# Designing a nanobody against a bacterial toxin

The target is a bacterial toxin: MNIVFDELKNRKLKKERNVTFEMVIEKMAKGEILLDFEHPNKEKYPNQRIMVIELNGYPCCVPYIQTNDEIVLKTIFPDRRFKKLLKKGDKP

The starting nanobody, numbered sequentially along its chain: QVQLQESGGGLVQPGGSLRLSCAASGTTFGSNVMGWYRQAPGKERELVASIFGRNFTVYAESVEGRFTISRDNVKNTLYLQMNSLKPEDTAMYYCRDKGSGSWGQGTQVTVSS

Predicted complex (target, then binder):
């Protein structure tokens, strides 16, 4: 499975939001994904999914497209609606 | 509310194989983050394998190459195929659905001669 992203977008995310797609990839490799669901706007974003990942102590949404052989990360944005999923929900 | 039921555990000799199953009921299953976790006596529960997205899989380093996570969205069942089992794989194995936060009750795997 190959994971790709736009380098210019990545640099902008680093500068403006202090997050990078490399941080997302590290979370994916460790299985540290909070949620994964279809993009709610299927009309505008058909075939997109959203991962929710904790980055810098805050929940972030990561829209992506998955084909048979490739995952394309699109962007990263913080989303306060997922704050309740942080850390405390991982233990029985 | 999602309910999870594990099965397939047991006593097996080193080098043997087991296939764990986790049947889900109560809601739609298959597009959320699912995983197998294990807890040996005196240790913290640890991630063994996770599956998310279409078929993106992650494995703990200690089991990579020996265990395979998979799921059947028609049957609403998560699987863990465990090959080349070692005594250090002995633990209670739990299924988890991260979308609902649900855990199964666990199934014991004991690897001993």
């Amino acid at each position: 499975m190959n994971i790709v992203f736009d380098e210019l977008k990545n640099r902008k995310l680093k500068k403006e939001r202090n997050v990078t797609f490399e941080m997302v990839i590290e979370k994916m490799a460790k299985g540290e994904i909070l949620l994964d669901f279809e993009h709610p706007n299927k009309e505008k974003y058909p075939n997109q999914r959203i991962m929710v990942i904790e980055l810098n102590g805050y929940p972030c949404c990561v829209p992506y497209i998955q084909t048979n052989d490739e995952i394309v990360l699109k962007t990263i944005f913080p989303d306060r609606r997922f704050k309740k999923l942080l850390k405390k929900g991982d233990k029985p | 509310q999602v309910q999870l039921q594990e099965s397939g555990g047991g006593l097996v000799q080193p080098g043997g194989s087991l296939r764990l199953s986790c049947a889900a009921s109560g809601t739609t299953f298959g597009s959320n983050v699912m995983g197998w976790y294990r807890q040996a006596p005196g240790k913290e529960r640890e991630l063994v394998a996770s599956i998310f997205g279409r078929n993106f899989t992650v494995y703990a380093e200690s089991v990579e190459g020996r265990f395979t996570i998979s799921r059947d969205n028609v049957k609403n069942t998560l699987y863990l195929q465990m090959n080349s089992l070692k005594p250090e794989d002995t633990a209670m194995y739990y299924c988890r659905d991260k979308g609902s936060g649900s855990w199964g009750q666990g199934t014991q795997v004991t690897v001993s001669s």

All structures and binding outcomes here are computed predictions, not measurements.

## Step 1: F56L and K98Y

Problem: What happens when the binder takes F56L in CDR2 and K98Y in CDR3?

Solution: Predicted affinity is higher, and this becomes the best design so far. The binder shifts. Leu56 keeps the target's Met1 and Ile71, trading Ile3 and Met28 for Gln66, Asp69 and Glu70. Position 98 gives up a salt bridge to target Asp90 and a hydrogen bond to Ile33, but Tyr98 rests against Ile33 and bonds backbone to backbone with Asp36. Either mutation could drive the gain.

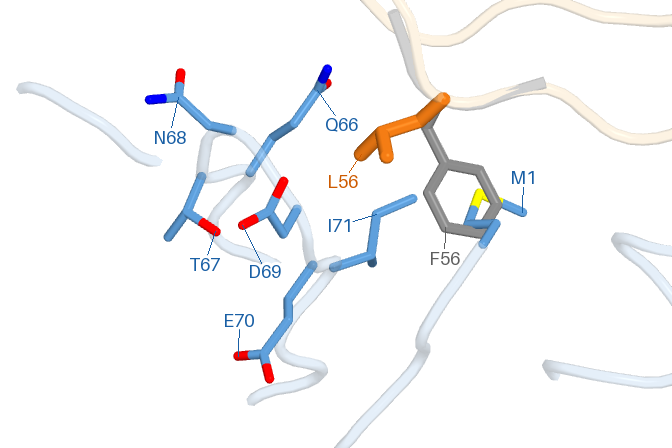
F56L (old side chain gray, new orange) with target Met1, Gln66 and Ile71 (blue), the old binder overlaid on the new pose. Here and below, any dashes link polar atoms that lie close in one sampled model; a bond that most other predictions lack is treated as absent in the text.

## Step 2: S31P and R96D

Problem: How do S31P in CDR1 and R96D in CDR3 fare?

Solution: They are predicted to be severely damaging, with no reliable placement of the binder. Ser31 only grazed target Arg49, while Arg96 hydrogen-bonded to the backbone of target Ile33 and Leu34. Aspartate cannot donate those bonds, and proline may constrain CDR1.

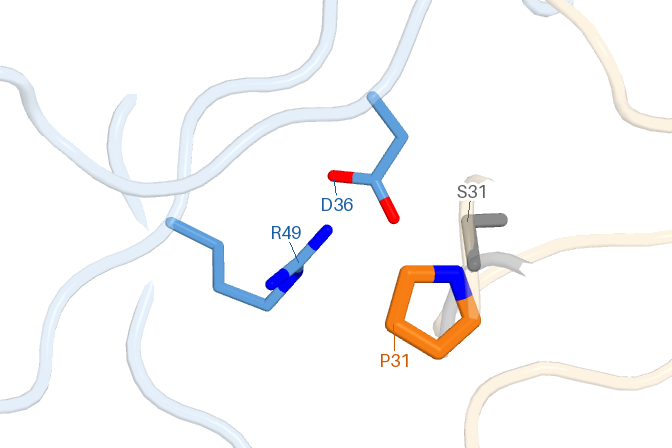
S31P with target Asp36 and Arg49.

## Step 3: F52P and R96K

Problem: What follows from F52P in CDR2 together with R96K?

Solution: Predicted affinity is lower. Lys96 preserves arginine's hydrogen bonds and adds a salt bridge to target Asp90. Phe52, however, nestled among the target's hydrophobic Met1, Met28, Ile33 and Ile71, whereas proline merely brushes Gln66. Losing the ring is the likelier cause.

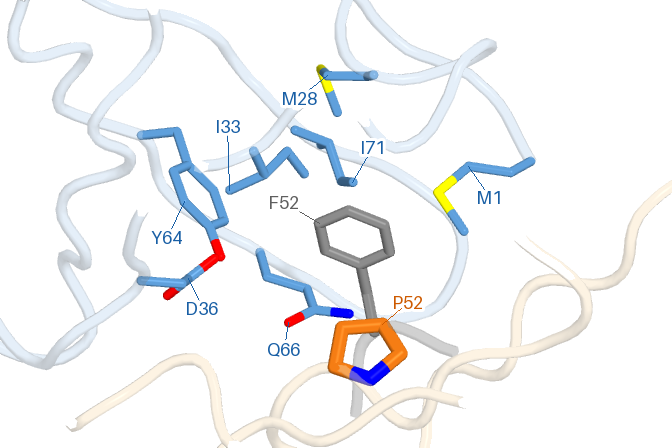
F52P with target Met1, Met28, Ile33 and Ile71.

## Step 4: V33R and Y98S

Problem: How does the binder respond to V33R in CDR1 and Y98S?

Solution: Predicted affinity is much lower. Val33 lay against target Asp36, but arginine meets Ile33 instead, putting a charge near a nonpolar side chain. Ser98 keeps the backbone bond to Asp36 yet loses tyrosine's contact with Ile33. Both changes may leave that isoleucine poorly covered.

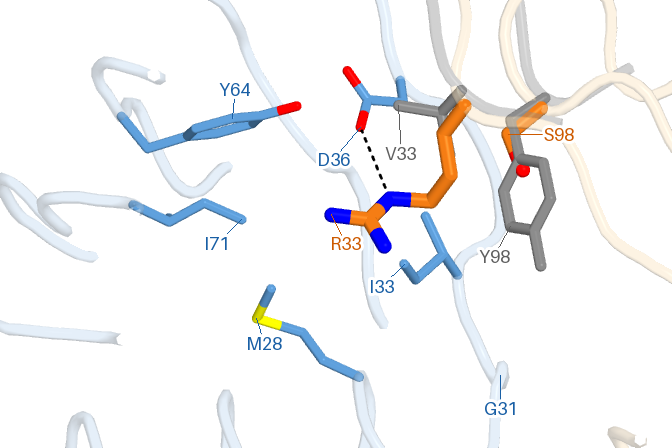
Y98S and V33R with target Ile33 and Asp36.

## Step 5: R54N and Y98I

Problem: What do R54N in CDR2 and Y98I do?

Solution: The pair is predicted to be highly damaging, and the binder's position becomes uncertain. Arg54 had only skimmed target Gln66, while Tyr98 engaged Ile33 and Asp36. Isoleucine branches next to the backbone and may fit poorly there, though no dependable contacts confirm this.

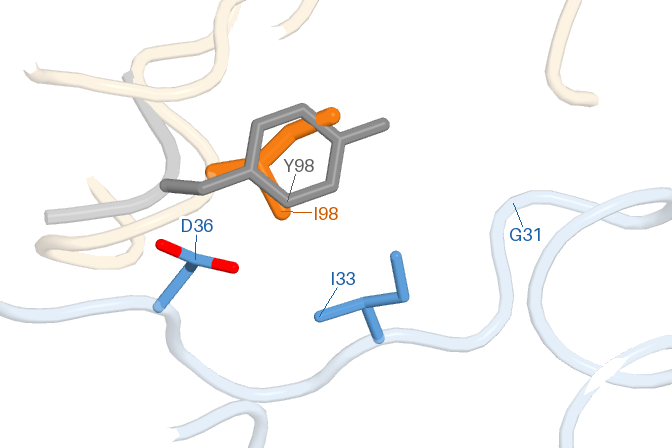
Y98I overlaid on the earlier pose, with target Gly31, Ile33 and Asp36.

## Step 6: S31T and V33Y

Problem: What comes of two CDR1 mutations, S31T and V33Y?

Solution: Predicted affinity is far lower, and no convincing complex emerges. Threonine adds just a methyl group near target Arg49. Tyrosine is much larger than the valine that sat against target Asp36, so crowding is one possibility.

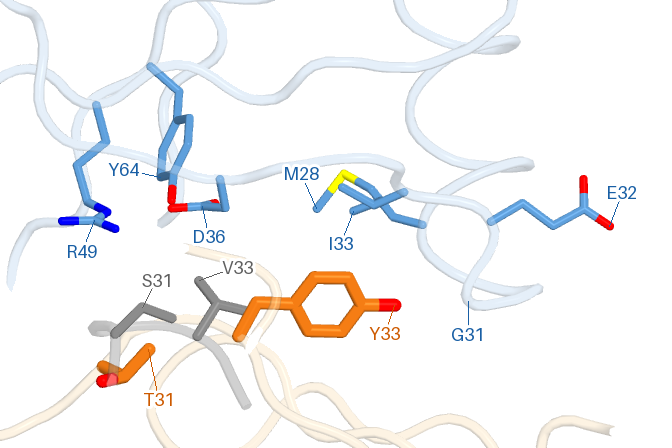
V33Y and S31T with target Ile33, Asp36 and Arg49.

## Step 7: L56Y and Y98M

Problem: How does the interface take L56Y with Y98M?

Solution: They are predicted to be tolerated, with about the same affinity, so the best design so far stays. Tyr56 holds target Met1 and Ile71, adding Ile3 while releasing Gln66, Asp69 and Glu70. Met98 reproduces tyrosine's contacts with Ile33 and Asp36, suggesting that a long nonpolar chain can replace the ring.

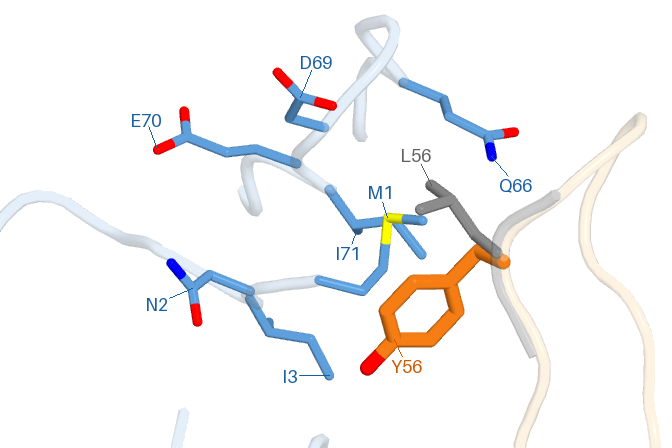
L56Y with target Met1, Ile3 and Ile71.

## Step 8: L56H and Y98T

Problem: What if the same positions take L56H and Y98T?

Solution: A much lower affinity is predicted. Thr98 retains target Ile33 and the Asp36 bond, and even reaches Leu35. His56 keeps only Met1 of leucine's partners. Its more polar ring may suit this patch less well, and it leaves Ile71 behind.

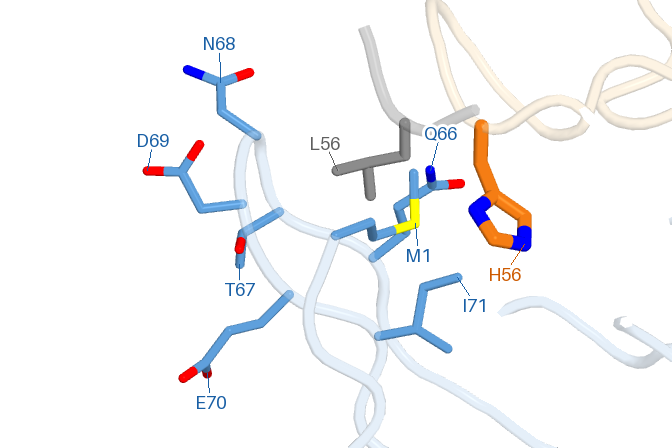
L56H with target Met1, Gln66 and Ile71.

## Step 9: S31T and R96G

Problem: What is the effect of S31T alongside R96G?

Solution: The combination is predicted to be very damaging, leaving no trustworthy binding arrangement. Glycine has no side chain to replace Arg96's bonds to target Ile33 and Leu34. Thr31 also appeared in step 6, so it remains a suspect too.

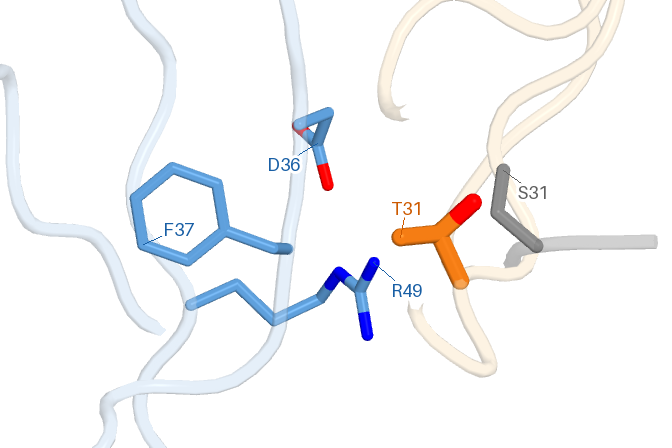
S31T overlaid on the earlier pose, with target Asp36, Phe37 and Arg49.

## Step 10: S31Y and S100N

Problem: Where do S31Y and the CDR3 mutation S100N lead?

Solution: Predicted affinity is lower. Tyr31 only skirts target Asp36 and Arg49, and Asn100 stays as marginal to Leu35 as serine was. Elsewhere, hydrogen bonds form to target Asp36 and Gly31, while binder Leu56 loses Gln66 and Asp69. These contacts do not clearly explain the decline.

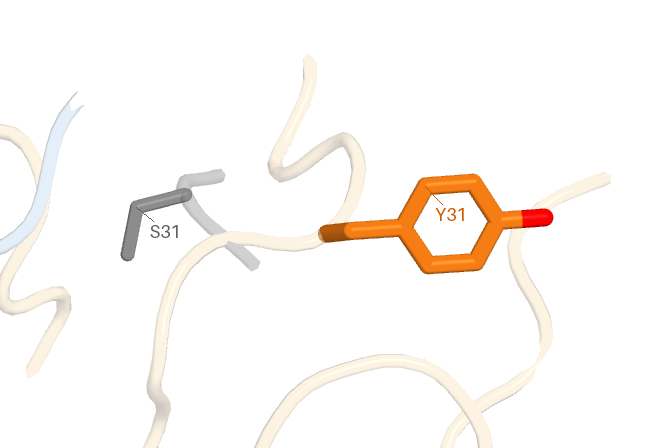
S31Y, with the old binder overlaid on the new pose and no target residue close enough to draw.

## Step 11: S31D and N32E

Problem: What happens when S31D and N32E make CDR1 more acidic?

Solution: This is predicted to be severely damaging, and the binder cannot be placed with confidence. Both original residues lightly touched target Arg49, which might attract acids. The target's Asp36 and Glu38 are also nearby, however, and could repel them.

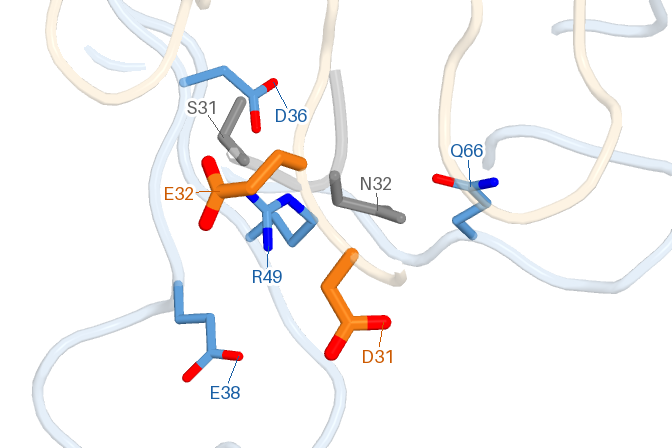
S31D and N32E overlaid on the earlier pose, with target Asp36, Glu38 and Arg49.

## Step 12: L56V and Y98R

Problem: How do L56V and Y98R compare with the best design so far?

Solution: Their predicted affinity is lower. The binder shifts, and the shorter Val56 reaches only target Ile71. Arg98 hydrogen-bonds to the Ile33 backbone and touches Leu34, but loses the backbone bond to Asp36. The new contacts apparently do not repay these losses.

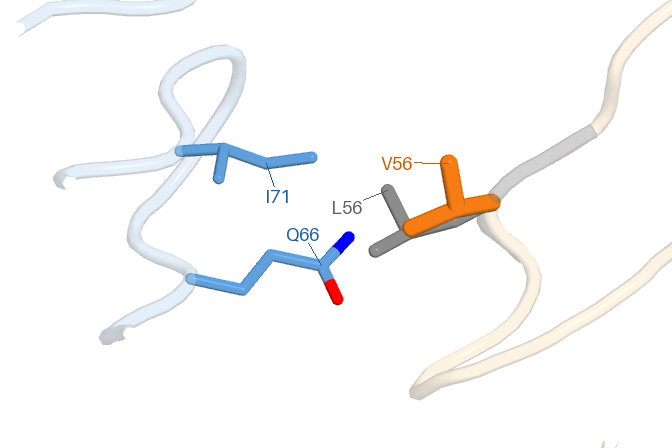
L56V with target Gln66 and Ile71, the old binder overlaid on the new pose.

## Step 13: G53Y and S100R

Problem: What results from G53Y in CDR2 with S100R?

Solution: The mutations are predicted to be damaging. Tyr53 makes a backbone hydrogen bond to target Gln66, which glycine only grazed, but binder Phe52 loses its own. Arg100 remains peripheral to Leu35, and framework Trp103 leaves target Pro92. The added bulk seems to buy little.

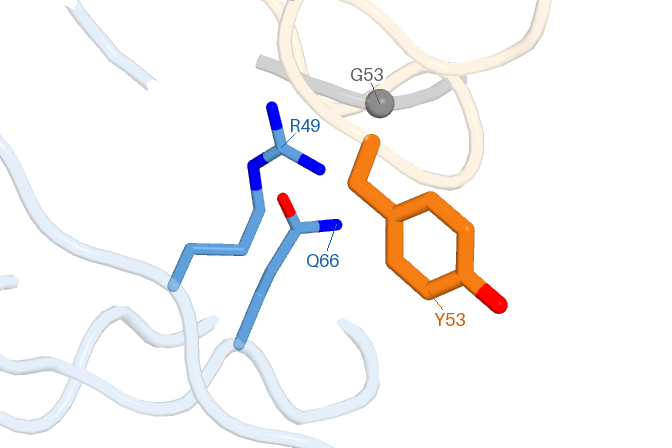
G53Y with target Arg49 and Gln66.

## Step 14: S31E and F52L

Problem: How does the design fare with S31E and F52L?

Solution: Predicted affinity is far lower, with no dependable model of the complex. Leucine is hydrophobic but may not span target Met1, Met28, Ile33 and Ile71 as Phe52 did. Glu31 may also be unwelcome near target Asp36.

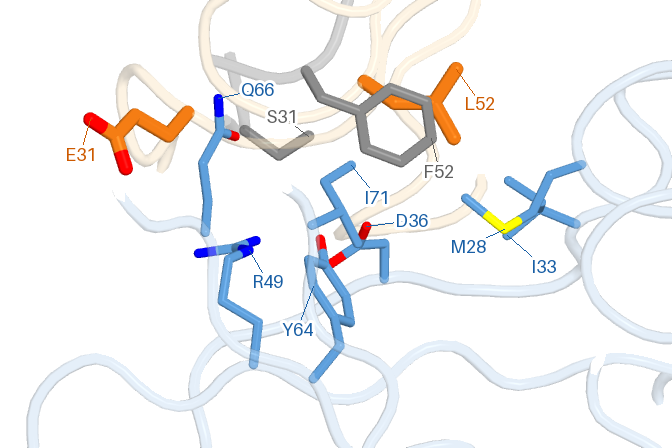
F52L and S31E with target Met28, Ile33, Asp36 and Ile71.

## Step 15: G53L and V58F

Problem: What do the CDR2 mutations G53L and V58F bring?

Solution: They are predicted to be advantageous and join the best design so far. Leu53 takes over Phe52's backbone bond to target Gln66 and, unlike Tyr53, leans against Arg49. Val58 touched target Met1 and Ala29, whereas phenylalanine covers Met1, Ile3 and Met28, the last of which Phe52 releases. Added nonpolar contact at either position could explain the gain.

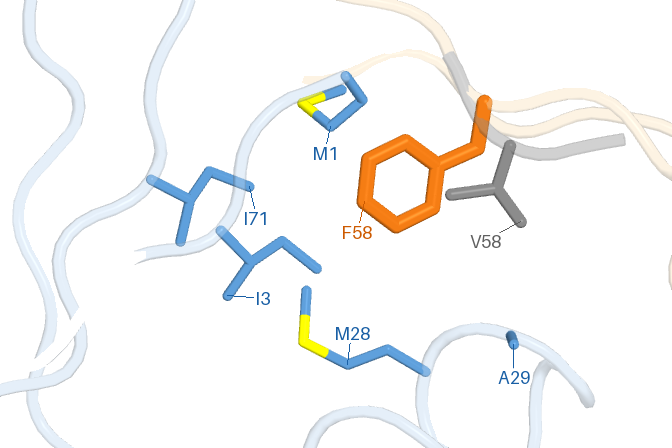
V58F with target Met1, Ile3, Met28 and Ala29.

## Step 16: F29L and L56F

Problem: What happens with F29L in CDR1 and L56F, which restores the starting phenylalanine?

Solution: Predicted affinity is much lower. Neither residue at binder position 29 contacts the target steadily. Phe56 keeps target Met1 but exchanges Gln66 and Ile71 for Ala29. The binder shifts, parting Leu53 from target Arg49 and framework Tyr37 from target Gly31. Perhaps this ring fits poorly alongside Phe58.

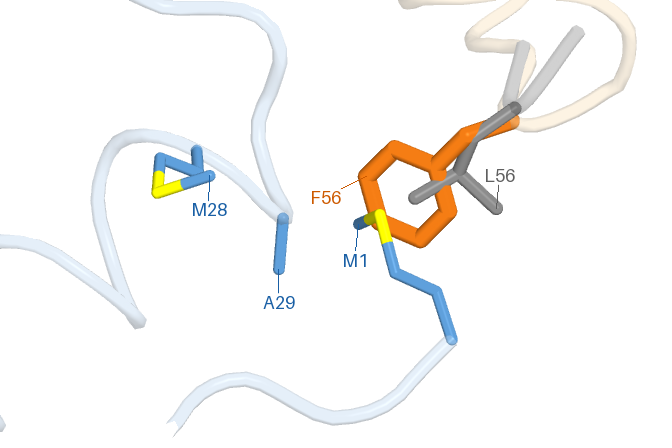
L56F with target Met1, Met28 and Ala29, the old binder overlaid on the new pose.

## Step 17: F29L and G99S

Problem: What if F29L is paired with G99S in CDR3?

Solution: Predicted affinity is higher, and both mutations enter the best design so far. Gly99 hovered near target Leu35 and Asp36, while serine forms a backbone-to-backbone bond with Asp36, perhaps by steadying the loop. Leu29 still makes no lasting contact, though it could help indirectly. Its presence here points toward L56F as the trouble in step 16.

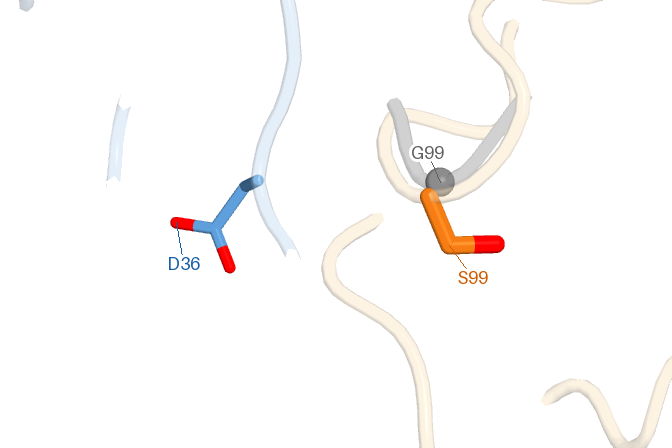
G99S with target Asp36.

## Step 18: F52L and R54N

Problem: How do F52L and R54N behave together?

Solution: They are predicted to be strongly damaging. In the best design so far, Phe52 contacts target Met1, Met28, Tyr64 and Ile71, and Arg54 hydrogen-bonds to the backbone of Gln66 and Thr67. Leu52 reaches only Gln66 and Ile71, and Asn54 loses both bonds. Each replacement may be too small.

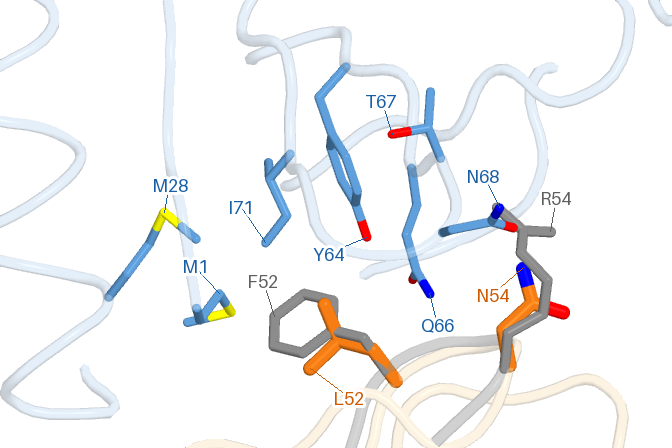
F52L and R54N with target Met28, Tyr64, Gln66, Thr67 and Ile71.

## Step 19: F52D and R96K

Problem: What is the outcome of F52D with R96K?

Solution: Predicted affinity is far lower, and no credible pose is found. Lysine preserved Arg96's bonds to target Ile33 and Leu34 in step 3, so suspicion falls mainly on Asp52, which would bring a charge into the hydrophobic site that phenylalanine filled.

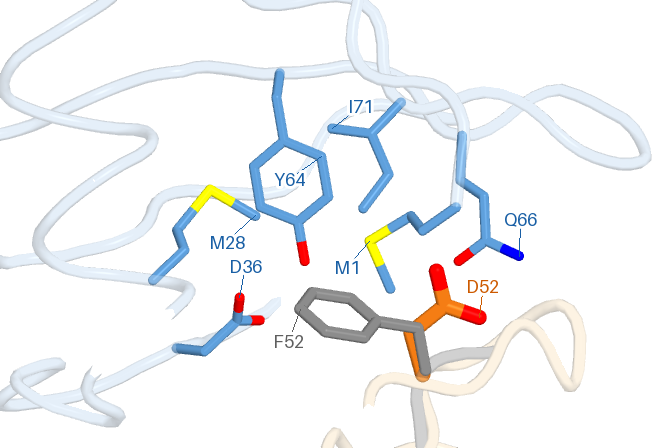
F52D overlaid on the earlier pose, with target Met1, Met28, Tyr64 and Ile71.

## What this target wants

The best design overall comes from step 17 and carries F29L, G53L, F56L, V58F, K98Y and G99S. Its modelled interface is confident, and its predicted affinity is much higher than at the start.

Final sequence: QVQLQESGGGLVQPGGSLRLSCAASGTTLGSNVMGWYRQAPGKERELVASIFLRNLTFYAESVEGRFTISRDNVKNTLYLQMNSLKPEDTAMYYCRDYSSGSWGQGTQVTVSS

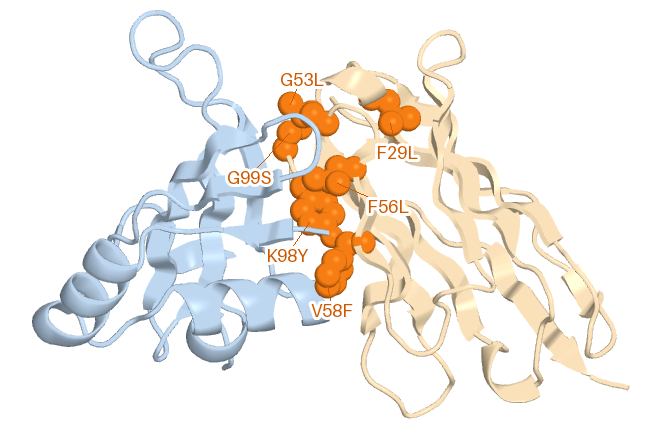
The final complex, with the target pale blue, the binder pale orange and the side chains that differ from the start as orange spheres.

Because mutations came in pairs, preferences at single positions are inferences. In CDR2, the predictions favor hydrophobic side chains over the target's Met1, Met28, Ala29 and Ile71: phenylalanine at 52 and 58, and leucine at 56, where tyrosine was tolerated alongside Met98. Beside these, they favor Leu53 against target Arg49 and the long Arg54 reaching the backbone of Gln66 and Thr67.

In CDR3, they favor hydrogen bonds to the target's backbone from Ile33 to Asp36. That means a long donor such as arginine at 96, tyrosine or perhaps methionine at 98 to cover Ile33, and serine at 99. Framework Tyr37 and Leu47 complete the interface around target Lys30 and Gly31.

The predictions argue against smaller or charged residues at binder position 52, short or branched ones at 98, and aspartate or glycine at 96. They also discourage adding bulk or acidity at binder positions 31 to 33, where every variant tried had lower predicted affinity.